# Antibody variants against a Mesorhizobium polyketide cyclase

The antibody Fv in this series covered a β-strand and the neighbouring helix of a polyketide cyclase from Mesorhizobium. The strand offered backbone hydrogen bonds, and the helix offered hydrophobic side chains. All structures were predicted, and effects on binding were computed from their interfaces rather than measured.

Target sequence: MNRYTVETMSGAEPVSVSYAKTVSAKSAAEWVTGRNVQDWQEETEWVRVTDNTNRVVYKFAFKSPWDGF

Starting Fv: VH: QVQLVQSGAEVKKPGASVKVSCKGSGYNFAKYSIHWVRQAPGQRLEWIGEIDMEKDVLKYNQKFKGRVTLTVDISASTAYMELSSLRSEDTAVYYCARTDGGDNLDIWGQGTLVTVSS VL: DVVMTQSPLSLPVTPGEPASISCRSSQDLTYGGDNTKLNWYLQKPGQSPQLLIYGASNRASGVPDRFSGSGSGTDFTLKISRVEAEDVGVYYCMQEGFLVYTFGQGTKVEIK

Backbone model:
């Protein structure tokens, strides 16, 4: 497991910051937010995940409630 | 029977830090998240952050931008909030609160007045 | 940021009469389908806040049935069917969306 910093974003501005240990950046975003995610496609509301070990940044958007069933 | 008891009032100068404790009793402390909320005089309630001991997740309101540190001592059933680089606008009553296993803050501490004055 | 706007900010009431408090959010609060992330809290004078309503319409344990919540999306209402003297205090709506909890300004209910 790696340590991740998970930021919820409104445009370019972080609104919250969270810290979690998980197996992947995607699982960190989902574990912290409780919502399924997909690759960011310029949505205004999104999630920035930083892998603190490998120093890599991932960008996610939320799936609709129906897409993760 | 289920309760959260906070540490006593603090008077601090600008630039100092304060650490408020919140001791839980009457329940399985580590199973429920602890949130911190403050209320400045005549102002609305303001959420500070959450420590989720079950998920091992820390969440912070970015408004406080790195000035807040949330910690827990599970063996003492006590959560802590430390606020650094204090300013006069940080004068407020600080509350800890427990979730009901979801997002509802159902048990609140009695509050801790932190006064920041020169 | 989600902005929560309450009206009125001050609500003088006569005991025995109904009261109604409005809360409006700047964003739709429907998450995960029909899950509404809107709570109501009461802060009585000199006390900590207490949970009244969760999920827009569910009464918390021990809350009298004269309290009811309704609404969805951006517009929410707390109603007190018959105000009692112990109901005085400041009422707050709160949203829990996008990992940030945001409170309304509060509505001060007092006996006139």
């Amino acid at each position: 497991m790696n340590r991740y910093t998970v930021e919820t974003m409104s445009g370019a501005e972080p609104v919250s910051v969270s810290y979690a240990k998980t197996v992947s950046a995607k699982s960190a975003a989902e574990w912290v937010t409780g919502r399924n995610v997909q690759d960011w496609q310029e949505e205004t509301e999104w999630v920035r995940v930083t892998d603190n070990t490998n120093r890599v940044v991932y960008k996610f958007a939320f799936k609709s409630p129906w897409d993760g069933f | 029977q289920v309760q959260l008891v906070q540490s006593g009032a603090e008077v601090k100068k600008p630039g100092a830090s304060v650490k408020v404790s919140c001791k839980g009793s009457g329940y399985n402390f580590a199973k429920y998240s602890i949130h911190w909320v403050r209320q400045a005089p005549g102002q609305r309630l303001e959420w500070i952050g959450e420590i989720d001991m079950e998920k091992d997740v820390l969440k912070y309101n970015q408004k406080f931008k790195g000035r807040v540190t949330l910690t827990v001592d599970i063996s003492a059933s006590t959560a802590y909030m430390e606020l650094s680089s204090l300013r006069s606008e940080d004068t407020a009553v600080y509350y800890c609160a427990r979730t009901d296993g979801g997002d509802n803050l159902d048990i609140w501490g009695q509050g801790t007045l932190v006064t920041v004055s020169s | 940021d989600v902005v929560m706007t309450q009206s009125p900010l001050s609500l003088p009431v006569t005991p025995g009469e109904p009261a109604s408090i409005s809360c409006r959010s700047s964003q739709d609060l429907t998450y995960g389908g029909d899950n509404t992330k809107l709570n109501w809290y009461l802060q009585k004078p000199g006390q900590s806040p207490q949970l009244l309503i969760y999920g827009a319409s569910n009464r918390a344990s021990g809350v009298p049935d004269r309290f009811s919540g309704s609404g969805s999306g951006t517009d929410f209402t707390l109603k007190i069917s018959r105000v009692e003297a112990e109901d005085v205090g400041v009422y707050y709506c709160m949203q829990e969306g996008f990992l940030v909890y945001t409170f309304g300004q509060g509505t001060k209910v007092e006996i006139k």

Residues are numbered sequentially along each chain. At the start, heavy-chain Leu58, Tyr60 and Gln62 paired backbone to backbone with target Tyr19, Val17 and Val15, while heavy-chain CDR-H2 and light-chain CDR-L3 both met the helix. Each variant was made from, and compared with, the incumbent, the best design so far.

## Variant 1

The light chain took phenylalanine in place of Tyr31, which grazed target Arg35, and histidine in place of Phe98, which lay against target Thr8, Met9, Glu45 and Phe62. Predicted affinity increased greatly, and this became the incumbent.

His98 hydrogen-bonded to target Arg35 and Glu45, and Phe31 settled against that arginine. A polar ring probably suited the charged pair better than a hydrophobic one, although neither swap was tested alone.

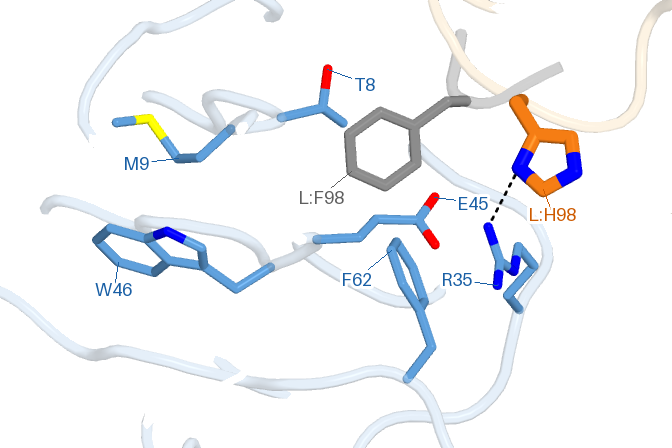
Histidine (orange) in place of light-chain Phe98 (gray), with target residues including Thr8, Arg35 and Glu45 in blue. In every panel, a dashed line is a polar contact in that particular model; a bond that most other predictions lack is treated as absent in the text.

## Variant 2

The heavy chain received methionine in place of Val57, which skimmed target Tyr19, Ala20, Trp31 and Val32, and leucine in place of Lys59, which touched target Ser18 and hydrogen-bonded to the Val32 backbone. The pair was predicted to be strongly deleterious.

No reliable binding mode emerged. Leucine's side chain cannot donate a hydrogen bond, which may have contributed.

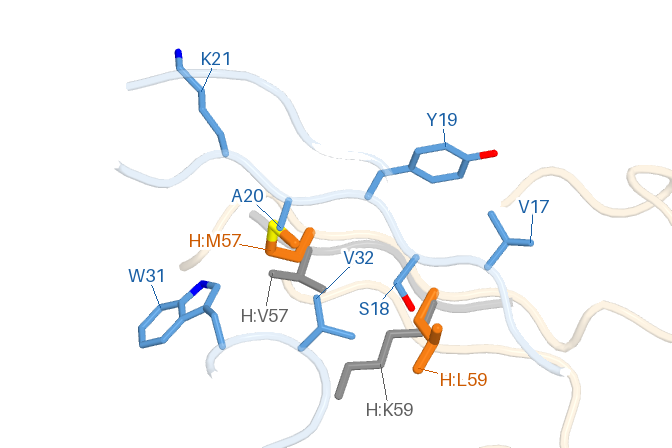
Heavy-chain Met57 and Leu59, overlaid on the incumbent's pose near target Ser18, Trp31 and Val32.

## Variant 3

Valine went in place of heavy-chain Lys55, which rested on target Trp31, and tryptophan in place of light-chain His98, the partner of target Arg35 and Glu45. This variant badly underperformed in silico.

Its placement was uncertain. Valine may have lacked lysine's reach, or tryptophan may have crowded the charged pair.

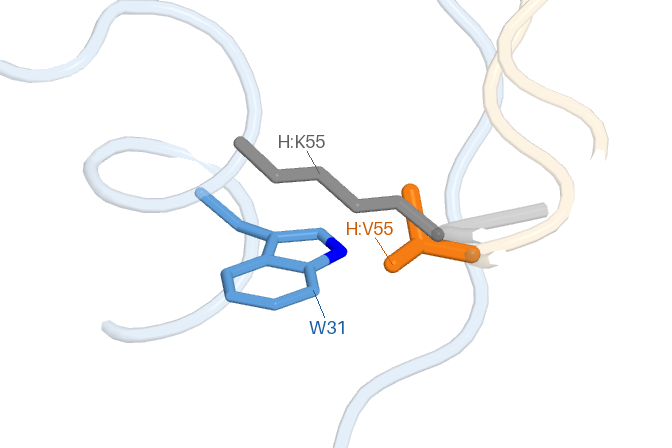
Valine in place of heavy-chain Lys55, overlaid on the incumbent's pose beside target Trp31.

## Variant 4

The light chain carried phenylalanine in place of Gly32, which brushed target Pro65, and glutamine in place of the hydrogen-bonding His98. Predicted affinity was far lower.

The complex could not be modelled with confidence. Losing glycine may have strained the loop, or glutamine may have missed histidine's bonding geometry.

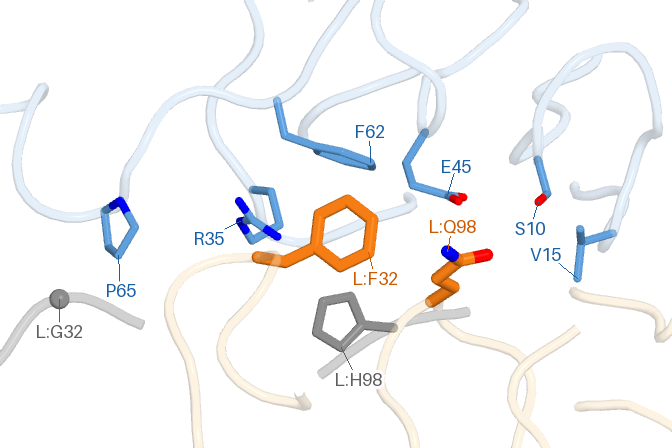
Light-chain Gln98 and Phe32, with target Arg35, Glu45 and Pro65.

## Variant 5

The heavy-chain swaps were tryptophan in place of Asp56 and asparagine in place of Val57. Both old residues lightly touched target Tyr19 and Ala20. The combination was predicted to impair binding severely.

No dependable pose was found. Plausible causes were the added bulk and a polar amide facing a hydrophobic patch.

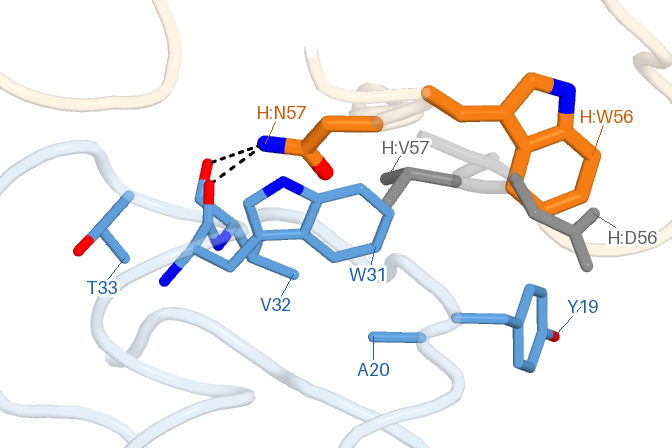
Heavy-chain Trp56 and Asn57, with target Tyr19, Ala20, Trp31 and Val32.

## Variant 6

The heavy chain took tyrosine in place of Lys55 and isoleucine in place of Val57, both neighbours of target Trp31. Predicted affinity decreased sharply.

Without a trustworthy structure, contacts could not show which swap was responsible.

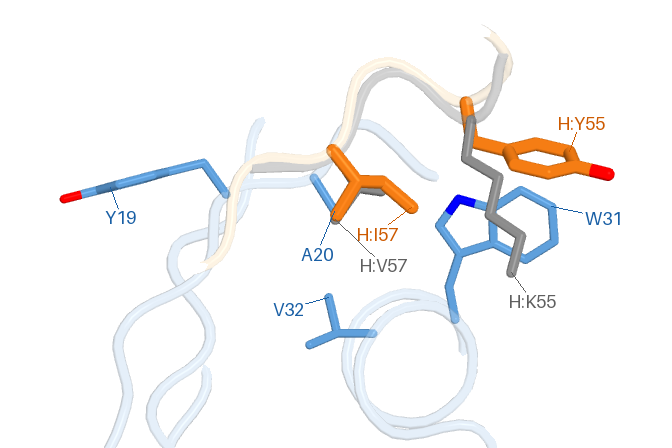
Heavy-chain Tyr55 and Ile57, overlaid on the incumbent's pose near target Ala20, Trp31 and Val32.

## Variant 7

Leucine went in place of heavy-chain Lys55, on target Trp31, and serine in place of light-chain Thr30, which just reached target Pro65. The swaps were predicted to be highly deleterious.

The pose was again unresolved. Three different hydrophobic replacements for Lys55 had now accompanied large losses, suggesting that the lysine mattered, though each came with a second swap.

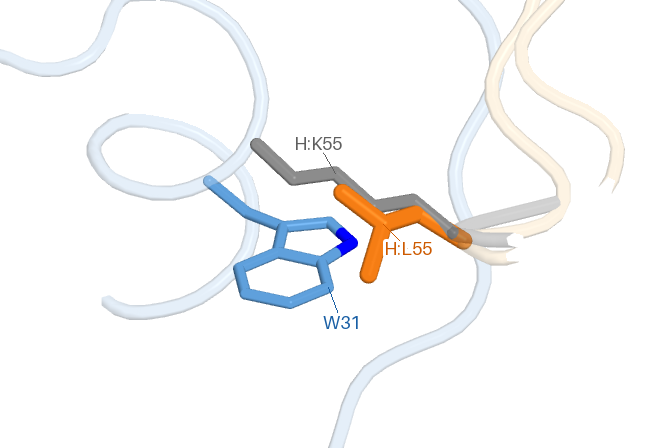
Leucine in place of heavy-chain Lys55, overlaid on the incumbent's pose beside target Trp31.

## Variant 8

The light chain received isoleucine in place of both Phe31, which lay against target Arg35, and Leu99, which lay against target Thr8. Predicted affinity was lower.

Ile31 still met the arginine. Ile99 kept a backbone hydrogen bond to target Thr8 but packed against Val32 instead. Isoleucine's branching near the backbone may have fitted one or both sites less well.

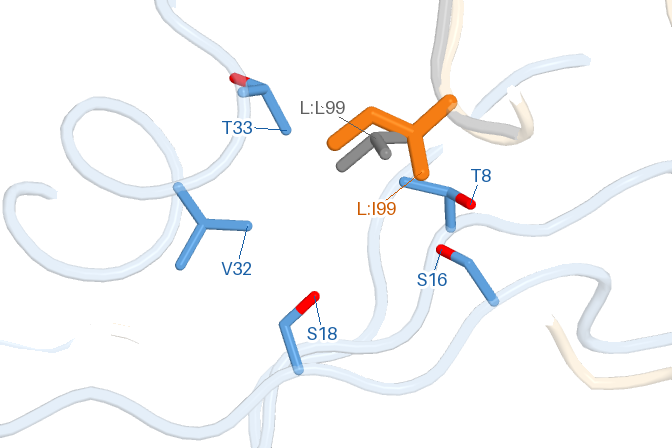
Isoleucine in place of light-chain Leu99, with target Thr8, Val32 and Thr33.

## Variant 9

This variant had isoleucine in place of heavy-chain Val57, loosely touching the target's strand and helix, and asparagine in place of light-chain Gly33, which had no consistent contact. It outperformed the incumbent in silico, and both swaps were carried forward.

Ile57 nestled against target Ala20, Trp31 and Val32, while Asn33 reached target Trp66. One extra carbon probably filled the hydrophobic patch better, though either swap could explain the gain. In hindsight, tyrosine was the likelier problem in variant 6.

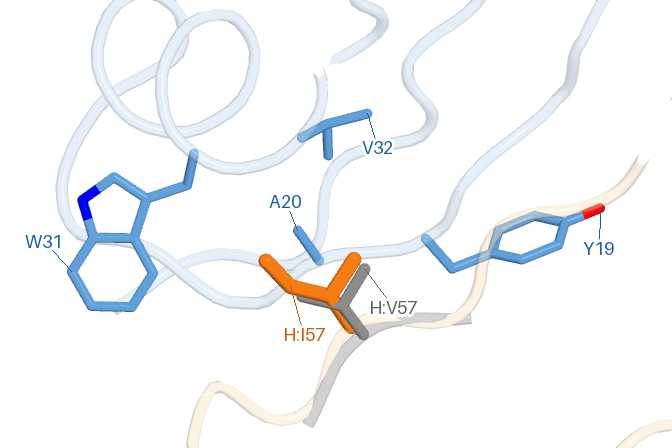
Isoleucine in place of heavy-chain Val57, with target Tyr19, Ala20, Trp31 and Val32.

## Variant 10

The light chain took glutamine in place of Phe31, on target Arg35, and methionine in place of Asn33, on target Trp66. Together they were predicted to impair binding.

Gln31 stayed on the arginine, Met33 moved to target Phe69, and light-chain Thr30 picked up target Trp66. Losing an aromatic face beside the positive charge may have outweighed the new contacts.

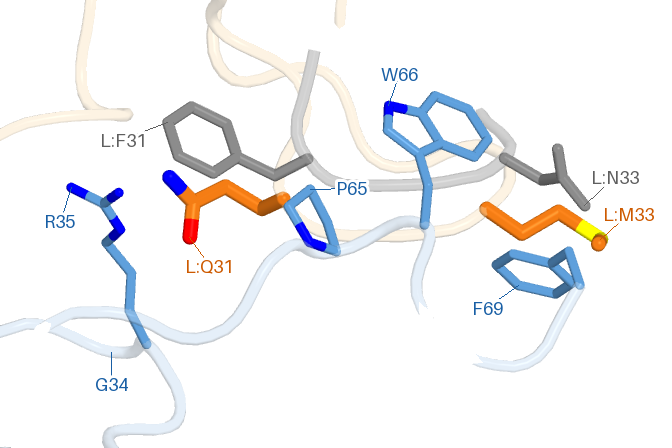
Light-chain Gln31 and Met33, with target Arg35, Trp66 and Phe69.

## Variant 11

The heavy chain carried tyrosine in place of Ile57, on the hydrophobic patch, and glutamine in place of Lys59, bonded to the target Val32 backbone. Predicted affinity decreased steeply.

No convincing complex emerged. Tyrosine may have been too large, or glutamine too short to preserve the bond.

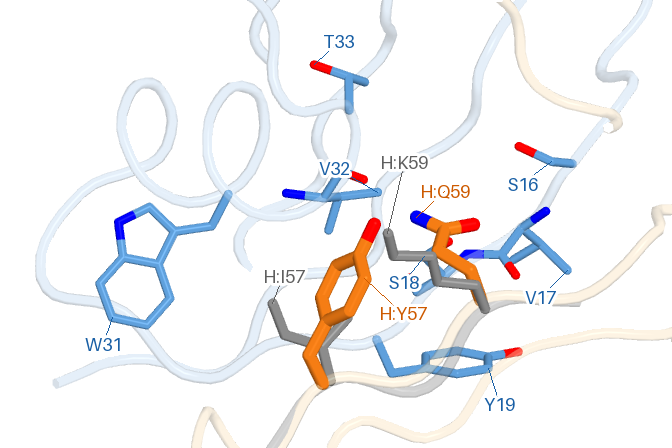
Heavy-chain Tyr57 and Gln59, overlaid on the incumbent's pose near target Ser18, Trp31 and Val32.

## Variant 12

Tyrosine went in place of heavy-chain Leu58, which paired with and leaned on target Tyr19, and alanine in place of light-chain Val100, which touched target Ser16. The swaps were predicted to improve binding, making this the incumbent.

Tyr58 kept the backbone bond without the packing, Ala100 only skimmed the target, and light-chain Thr30 gained contact with target Trp66. These contacts did not clearly explain the improvement.

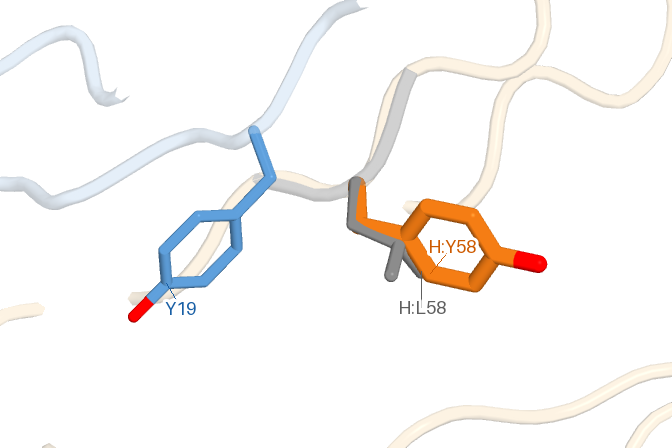
Tyrosine in place of heavy-chain Leu58, beside target Tyr19.

## Variant 13

The heavy chain received glutamate in place of both Lys55, on target Trp31, and Asp56, which grazed target Tyr19, Ala20 and Lys21. Predicted affinity was much lower.

Both glutamates retained those contacts, but heavy-chain Ile57 lost its hold on target Val32. A negative charge may have suited the electron-rich tryptophan ring less well than lysine did.

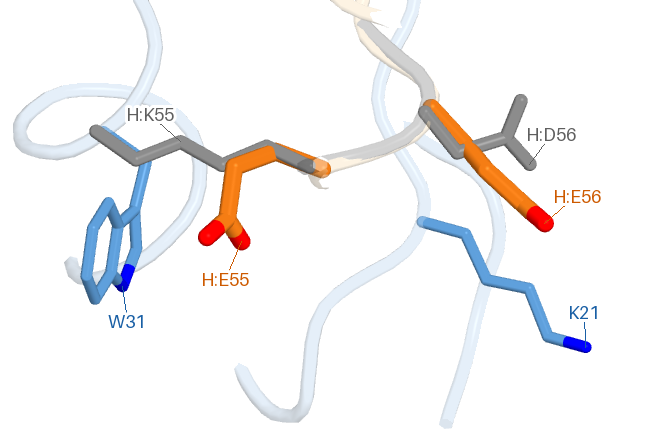
Heavy-chain Glu55 and Glu56, with target Lys21 and Trp31.

## Variant 14

Valine returned in place of heavy-chain Ile57, on the hydrophobic patch, with lysine in place of light-chain His98, bonded to target Arg35 and Glu45. The variant underperformed in silico.

Val57 packed only against target Trp31. Lys98 formed a salt bridge with target Glu45 but sat close to the positive Arg35. Repulsion, thinner packing or both probably cost more than the bridge supplied.

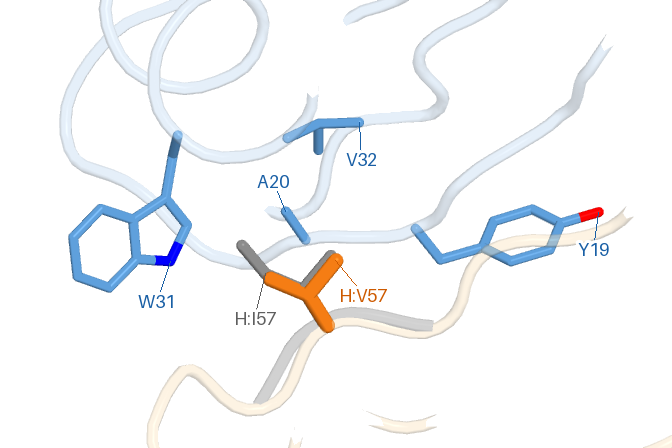
Valine in place of heavy-chain Ile57, with target Ala20, Trp31 and Val32.

## Variant 15

Tryptophan went in place of both heavy-chain Ile57 and light-chain Leu99, which shared contact with target Val32. This was predicted to be severely deleterious.

The antibody could not be placed reliably, perhaps because there was too little room for large rings beside the helix.

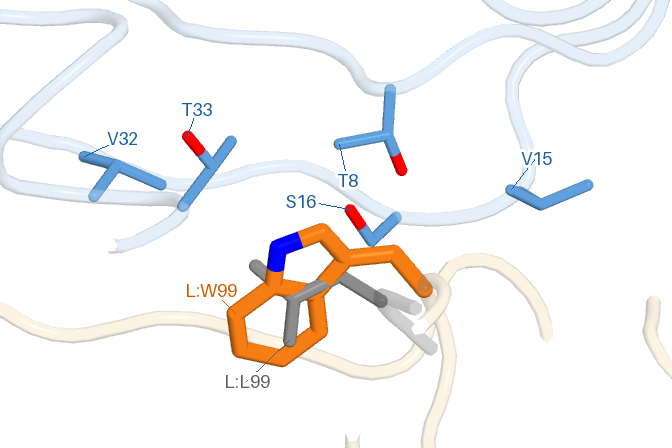
Tryptophan in place of light-chain Leu99, overlaid on the incumbent's pose near target Thr8 and Val32.

## Variant 16

The light chain took glycine in place of Phe31, on target Arg35, and phenylalanine in place of Leu99, on target Thr8 and Val32. It underperformed by a wide margin in silico.

The binding mode was uncertain. Glycine left no side chain to cover the arginine, and phenylalanine may have overfilled leucine's space.

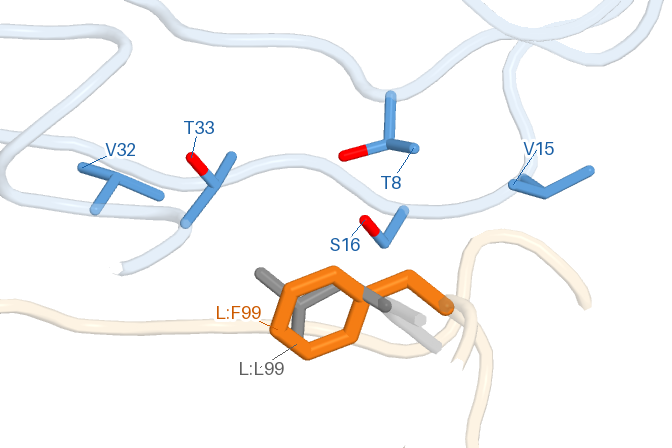
Phenylalanine in place of light-chain Leu99, with target Thr8, Val32 and Thr33.

## What this target wants from a binder

Variant 12 was the best overall, with a confidently modelled interface and far higher predicted affinity than the start. It had accumulated heavy-chain Ile57 and Tyr58 and light-chain Phe31, Asn33, His98 and Ala100.

Final Fv: VH: QVQLVQSGAEVKKPGASVKVSCKGSGYNFAKYSIHWVRQAPGQRLEWIGEIDMEKDIYKYNQKFKGRVTLTVDISASTAYMELSSLRSEDTAVYYCARTDGGDNLDIWGQGTLVTVSS VL: DVVMTQSPLSLPVTPGEPASISCRSSQDLTFGNDNTKLNWYLQKPGQSPQLLIYGASNRASGVPDRFSGSGSGTDFTLKISRVEAEDVGVYYCMQEGHLAYTFGQGTKVEIK

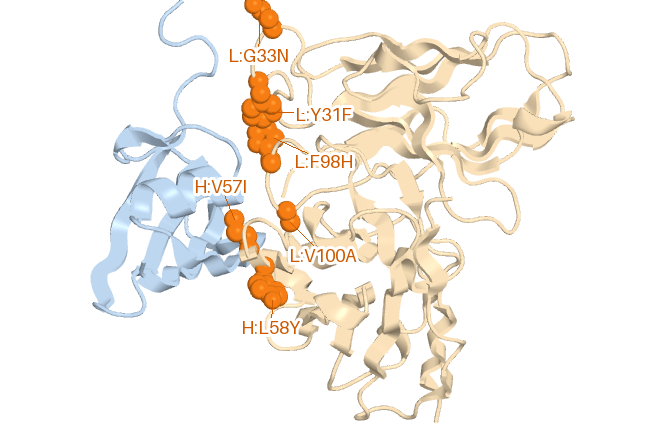
The final complex, with the target pale blue, the binder pale orange and side chains that differ from the start as orange spheres.

Because swaps came in pairs, preferences at single positions remain inferences. On the heavy chain, the predictions favored backbone pairing from positions 58, 60 and 62 to the target strand. They also favored Lys55 against target Trp31, Lys59 bonded to the target Val32 backbone, and a medium-sized aliphatic residue, isoleucine, at 57.

On the light chain, they favored histidine at 98 bridging target Arg35 and Glu45, phenylalanine at 31 against that arginine, leucine at 99 against target Thr8 and Val32, and Thr30 and Asn33 beside target Trp66.

They disfavored replacing either heavy-chain lysine, putting aromatic bulk at heavy-chain 57 or light-chain 99, and bringing a positive charge close to target Arg35.